# Changing a nanobody against excinuclease ABC subunit C

The target is excinuclease ABC subunit C from Alphaproteobacteria, possibly a single domain of it.

Target sequence: MPAKAGIALGISYPLVMGGWTYILTNKPRGVLYIGVTSNIAARIAQHRSGTGSAFCRRYGLNRLVLVESHAEILSAIAREKALKAWKRDWKIRLIERNNPDWTDLFERLL

Starting nanobody, numbered sequentially along the chain: QVQLVESGGGPVEAGGSLRLSCAASGRTSSILLMAWFRQAPGKEREFLSVLNWPSGSTSIADSVKGRFTMSRDPAKITVYLQMNGLKPEDTAVYYCAATNILLPRSQVSNPEKYDWGQGTQVTVSS

Predicted starting complex, target first:
Amino acid sequence: MPAKAGIALGISYPLVMGGWTYILTNKPRGVLYIGVTSNIAARIAQHRSGTGSAFCRRYGLNRLVLVESHAEILSAIAREKALKAWKRDWKIRLIERNNPDWTDLFERLL
Amino acid sequence: QVQLVESGGGPVEAGGSLRLSCAASGRTSSILLMAWFRQAPGKEREFLSVLNWPSGSTSIADSVKGRFTMSRDPAKITVYLQMNGLKPEDTAVYYCAATNILLPRSQVSNPEKYDWGQGTQVTVSS
């Protein structure tokens, strides 16, 4: 029974497993990588150490430019799939709405 | 959607202290940032403090640094604003705010980025 695994993976103690949808880039309006995770801090650390994704490593996608929190992981997965289907200009507008300077948000996780 | 209810306001004499509370309900596991703002009569909403919910880390505006402190109770999904050394110019309606989006430092003070509580009045008499 995996009830204790959720407690060990989180910073807080939620009763429901949540999720995060995020976007990495190499530079403002650069190459975009859309991901989803149950542990945003651990996943971004993997990306920044080069162990997250071969695509992200190959294109140097280490700048975190969007993070959305969702109450349930399935909602985060649905959001990730939707964003991947969006036109590039729509993704850029979404990022710029809340992060107009394309600031790396990694320190904001800490 | 998340509902936010502030409490703990009221009259206080200059030099005094108050602790405000904001309880969140609804889809609270989506909360990523919680913040305090205030609005004095005739003025725009002023950013006071923001808390990253998962980590508990906080930032506080320079104008109240040293006097105000933000904290949380994760079991109750509640944030607090401890206000010490209160002055008549601290008289305002104090608002709790929340969002599920991570904001850069340049955007944490932008009122348009949050969902809002109804506010609680703090009145500091001299």

Nothing here is measured in a laboratory: every structure and every effect on binding is a computed prediction.

## Step 1: P104T

The binder's P104, in CDR3, rests against target residues N99, T103 and L105. Compare the P104T variant with the baseline, the best design so far: which binds more tightly?

Prediction: The baseline does, by a wide margin.

Threonine keeps N99 but loses T103 and L105, and a new salt bridge from binder R27 to target E72 does not compensate. Proline's rigid ring probably both fills this spot and shapes the loop.

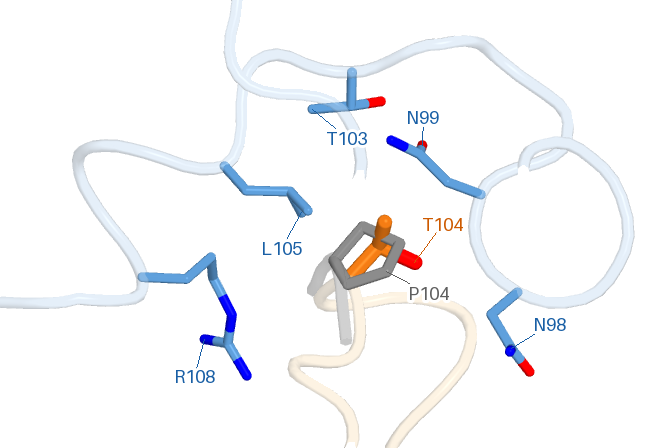
P104T beside target N99, T103 and L105, with the old side chain gray, the new one orange and target residues blue. Throughout, dashed lines are the polar contacts of just the one model drawn; the text goes by what most predictions agree on, which may be fewer bonds.

## Step 2: P104I

The same proline, lying against target N99, T103 and L105, now becomes isoleucine. True or false: P104I boosts affinity.

Prediction: False; affinity falls sharply.

The binder can no longer be placed reliably on the target. Since polar and nonpolar replacements both fare badly, proline's geometry seems to matter more than hydrophobicity alone.

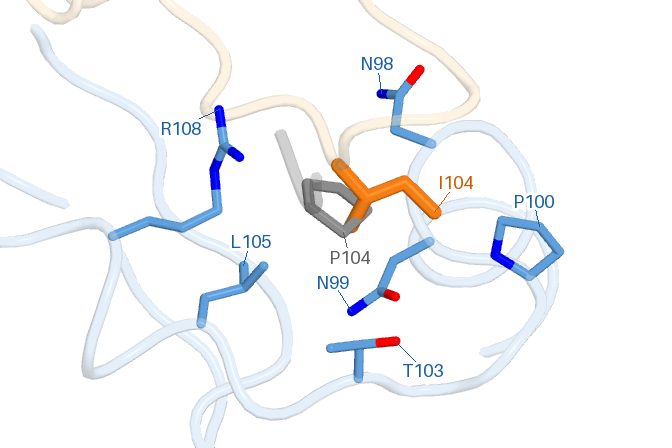
P104I with target N99, T103 and L105.

## Step 3: R27K

In CDR1, the binder's R27 leans on target A71. Does R27K make the binder less effective?

Prediction: No; it is about equally effective.

Lysine keeps the positive charge but finds no lasting partner on the target, which suggests that the A71 contact contributes little.

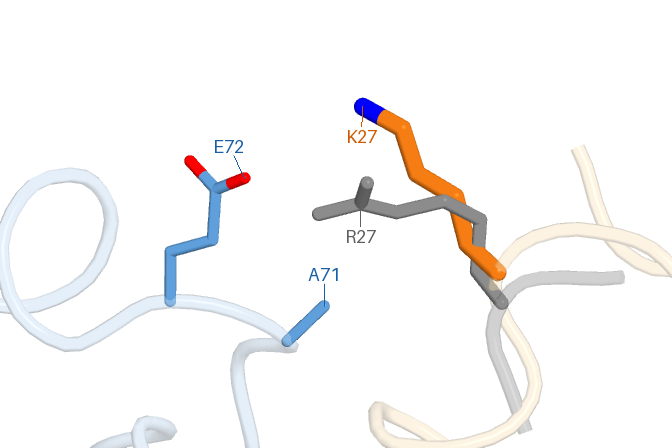
R27K near target A71 and E72.

## Step 4: R27L

Leucine removes the charge from that same arginine beside target A71. What is the binding verdict on R27L?

Prediction: Indifferent, with no real change.

Leucine touches A71 as arginine does. Apparently the charge is dispensable too, and the baseline keeps R27.

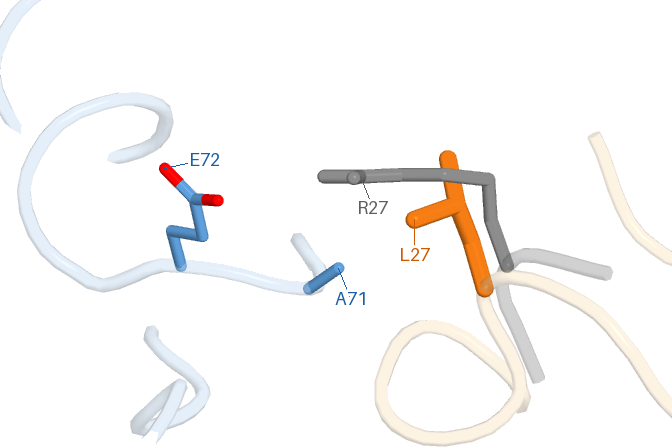
R27L near target A71 and E72.

## Step 5: P54Y

The binder's P54, in CDR2, has no consistent contact with the target. How would P54Y change the interaction?

Prediction: It would strengthen it.

Tyrosine settles against target W20, I40, A41 and L109 and hydrogen-bonds to the backbone of A41. Its large ring likely covers a nonpolar patch that proline cannot reach. That seems to outweigh the contacts lost between binder P104 and target T103, and between binder K113 and target N98. P54Y joins the baseline.

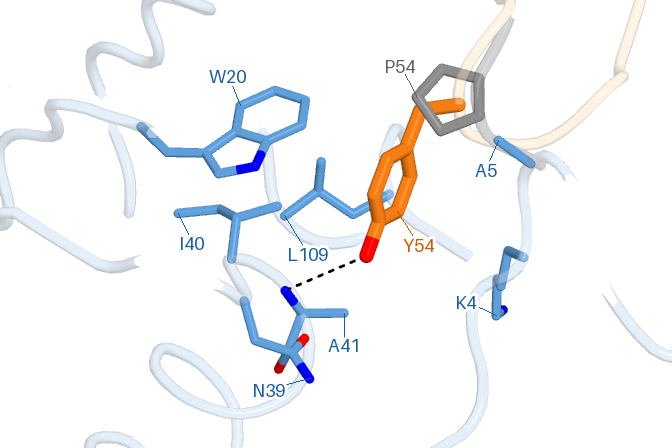
P54Y with target W20, I40, A41 and L109.

## Step 6: I101K

In CDR3, the binder's I101 sits against target E68 and N98. Suppose I101K were present: would this be a poorer binder?

Prediction: Yes, a far poorer one.

A salt bridge with E68 might seem within reach, but lysine only grazes target V67, E68 and N98. It probably gives up close packing and leaves a charge poorly satisfied. Added contacts elsewhere, such as binder L102 with target L105, do not rescue it.

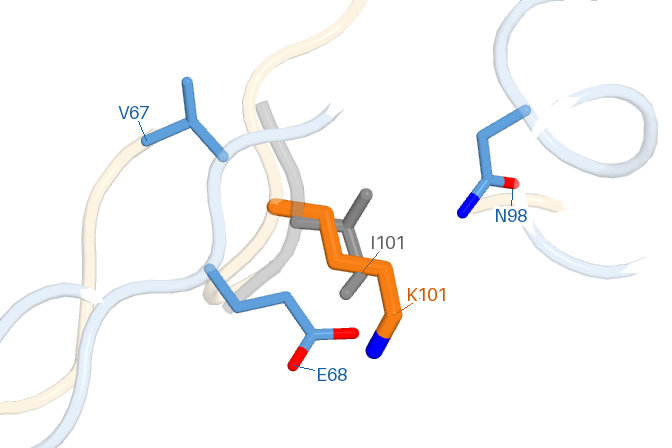
I101K with target V67, E68 and N98.

## Step 7: W53I

The binder's W53, in CDR2, makes no sustained contact with the target. Set the W53I variant beside the baseline: which binds more tightly?

Prediction: Neither; they look equivalent.

Isoleucine just brushes target Y13, and binder P104 regains target T103. Unlike its neighbor Y54, this side chain seems to do little at the interface. W53 stays.

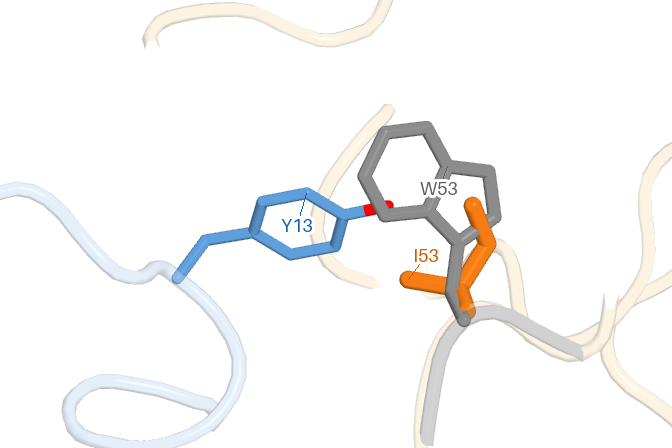
W53I near target Y13.

## Step 8: I101Q

Glutamine offers a polar but uncharged replacement for binder I101, which touches target E68 and N98. True or false: I101Q raises affinity.

Prediction: False; affinity goes down.

Glutamine hydrogen-bonds to both E68 and N98 and still lies against E68. Yet polar groups must shed water to form such bonds, and these may not repay that cost. The predicted loss is smaller than with lysine, but isoleucine remains preferable.

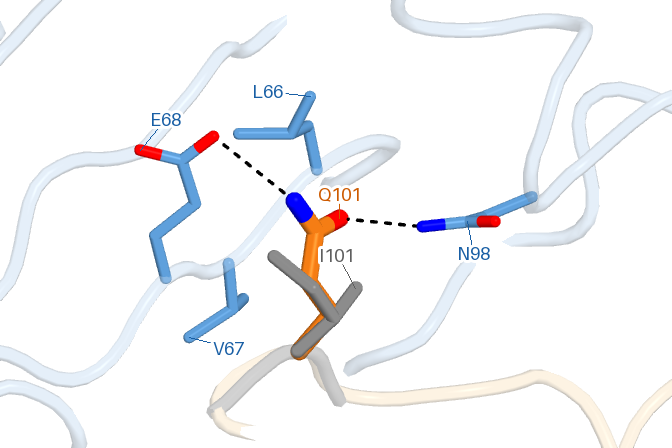
I101Q with target E68 and N98.

## Step 9: L102W

The binder's L102, in CDR3, forms a backbone-to-backbone hydrogen bond with target V67 and nestles among V67, R108 and L109. Does L102W make the binder less effective?

Prediction: Yes, much less effective.

Tryptophan keeps its hold on V67 but trades R108 and L109 for L105, and the binder shifts. Binder V50 and N52 reach target L110, while L32, N52 and Y54 lose target S69, R108 and L109, respectively. The ring is probably too bulky for the space leucine fills.

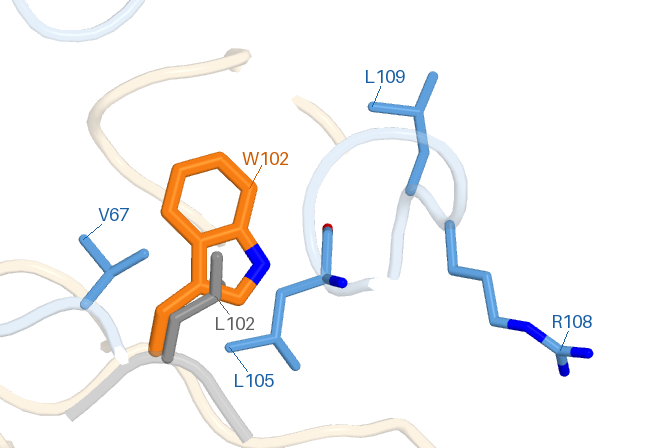
L102W among target V67, L105, R108 and L109.

## Step 10: Q107L

Farther along CDR3, the binder's Q107 rests on target P100. What is the verdict on Q107L?

Prediction: Indifferent; binding stays about level.

Leucine keeps P100 and adds target N98, but binder L103 loses its own contact with N98. The gain and loss may simply cancel, and Q107 is retained.

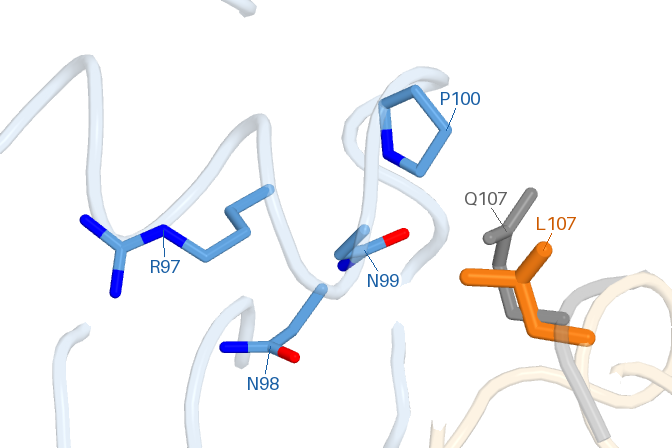
Q107L with target N98 and P100.

## Step 11: N52D

In CDR2, the binder's N52 hydrogen-bonds to the backbone of target R108. How would N52D affect the interaction?

Prediction: It would weaken it.

Aspartate forms a salt bridge with R108, but the backbone bond disappears and binder N100 fits less closely against target S69. Asparagine's amide can donate a hydrogen bond, whereas a carboxylate cannot. The charge pair is likely a poor substitute, so N52 stays.

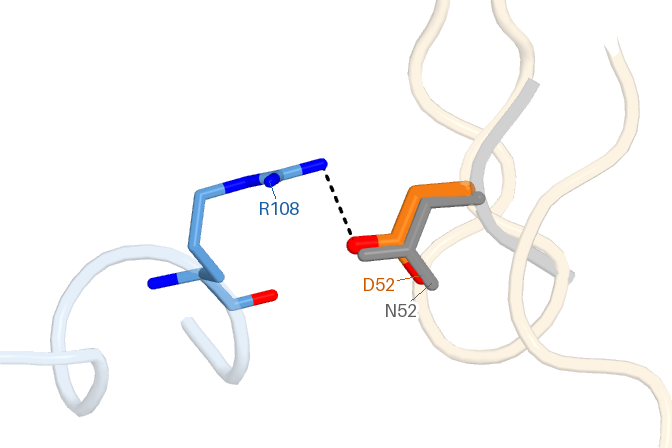
N52D beside target R108.

## Step 12: K113L

In the current baseline, binder K113 in CDR3 hydrogen-bonds to the backbone of target R97. Suppose K113L were present: would binding suffer?

Prediction: No, it would improve.

Leucine lies against R97 instead. Binder P104 recovers target T103, while binder R105 loses a salt bridge with target E107. Nonpolar packing may suit this spot better than a flexible positive side chain beside an arginine. K113L joins P54Y in the baseline.

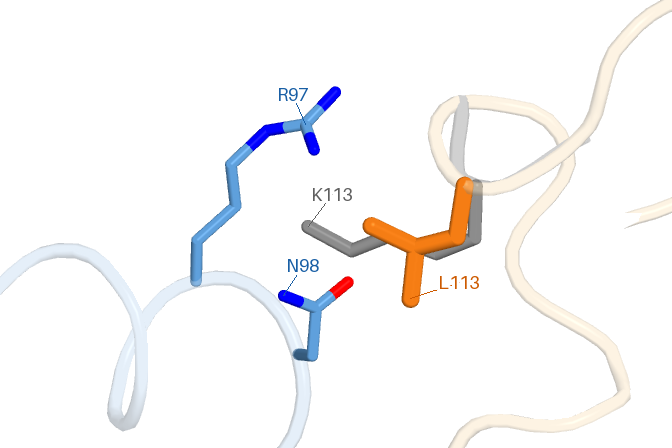
K113L with target R97 and N98.

## Step 13: R27T

The binder's R27 now forms a salt bridge with target E72. Compare the R27T variant with the baseline: which holds the target more tightly?

Prediction: Neither; they are about even.

Threonine loses the bridge and makes no lasting contact in its place. Together with lysine and leucine, it suggests that this position adds little, perhaps because water competes for the charges. The baseline is unchanged.

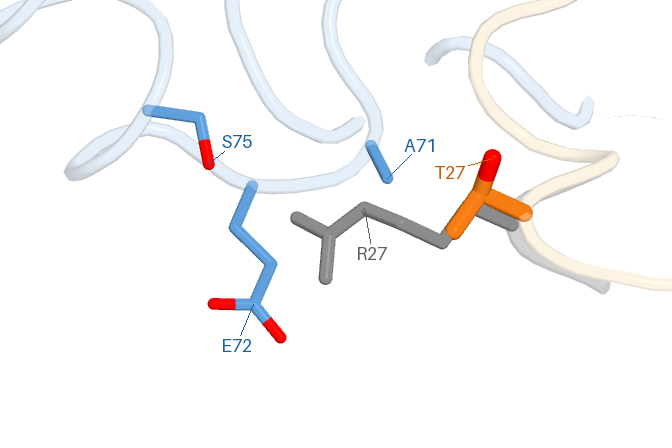
R27T near target A71, E72 and S75.

## Step 14: G56Y

The binder's G56, in CDR2, only skims target Y13. True or false: G56Y increases affinity.

Prediction: False; affinity stays level.

The new ring does lie against Y13, and the contacts do not explain why that brings no benefit. G56 is kept.

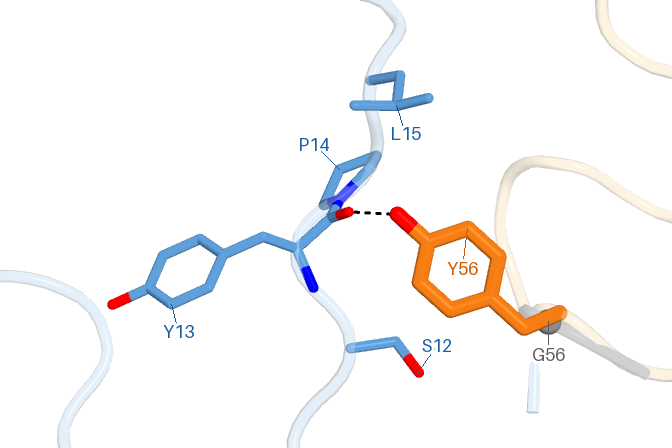
G56Y near target S12, Y13, P14 and L15.

## Step 15: S30K

In CDR1, the binder's S30 hydrogen-bonds through its backbone to target S69 and touches H70 and A71. Does S30K make the binder less effective?

Prediction: No; it is about as effective.

Lysine holds none of those contacts reliably. Binder Y54 also loses target A41 and binder N100 loosens against S69, while binder I77 picks up target L15. Why so many losses cost so little is unclear. S30 remains.

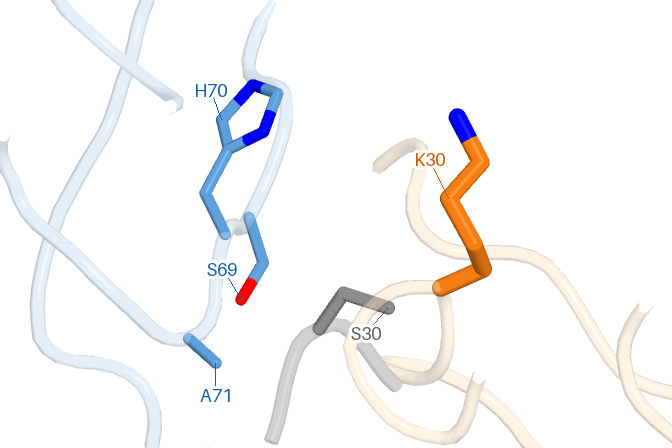
S30K with target S69, H70 and A71.

## Step 16: I101V

In this baseline, binder I101 rests against target N98, and valine would shorten it by one carbon. What is the binding verdict on I101V?

Prediction: Indifferent, with no real difference.

Valine keeps N98. Binder W53 gains target Y13, while Y54 loses its hydrogen bond to target A41. Set against lysine and glutamine, this suggests that position 101 prefers a compact, branched, nonpolar side chain. I101 stays.

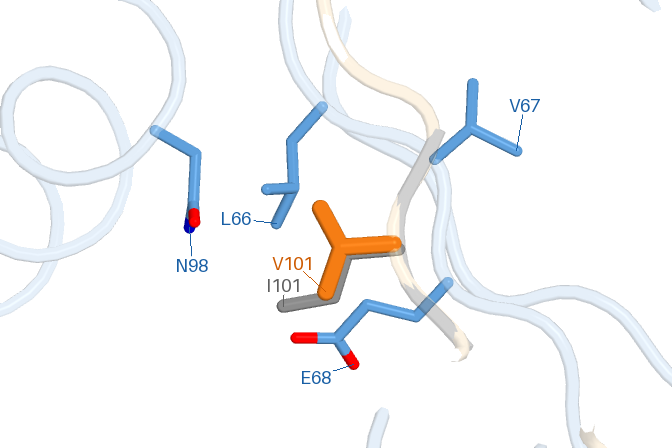
I101V with target V67, E68 and N98.

## The final design

The best design carries P54Y and K113L, and it is predicted to bind far better than the starting nanobody, with a confidently modelled interface.

Final sequence: QVQLVESGGGPVEAGGSLRLSCAASGRTSSILLMAWFRQAPGKEREFLSVLNWYSGSTSIADSVKGRFTMSRDPAKITVYLQMNGLKPEDTAVYYCAATNILLPRSQVSNPELYDWGQGTQVTVSS

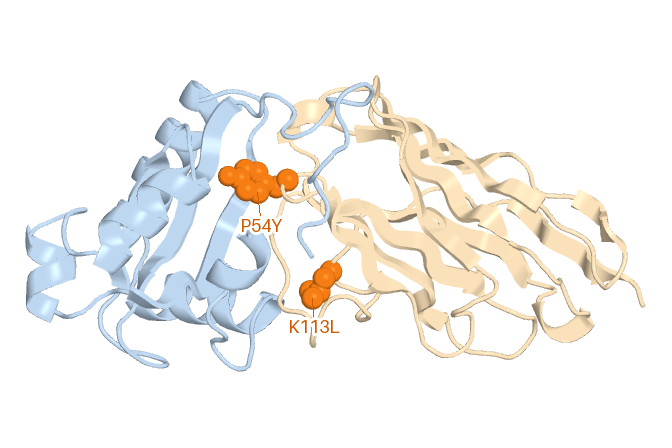
The whole final complex, with the target pale blue, the binder pale orange and the side chains that differ from the start as orange spheres.

## What does this target want from a binder?

The predictions favor an intact CDR3 core. Binder N100 and L102 pair their backbones with the target strand at S69 and V67, though N100 itself is untested. Position 101 does best with isoleucine or valine beside target N98, position 102 with leucine among target V67, R108 and L109, and position 104 with proline against target N99, T103 and L105.

Around that core, they favor tyrosine at binder position 54 to cover target W20, I40, A41 and L109, leucine at 113 against target R97, and asparagine at 52 to bond with the backbone of target R108. Binder positions 27, 30, 53, 56 and 107 tolerate the changes tried but gain nothing from them.

They argue against replacing P104, enlarging L102 to tryptophan, and putting lysine or glutamine at 101 or aspartate at 52. On this surface, a new hydrogen bond or salt bridge is no guarantee of tighter predicted binding, and both gains come with hydrophobic side chains that fit against the target while the core stays in place.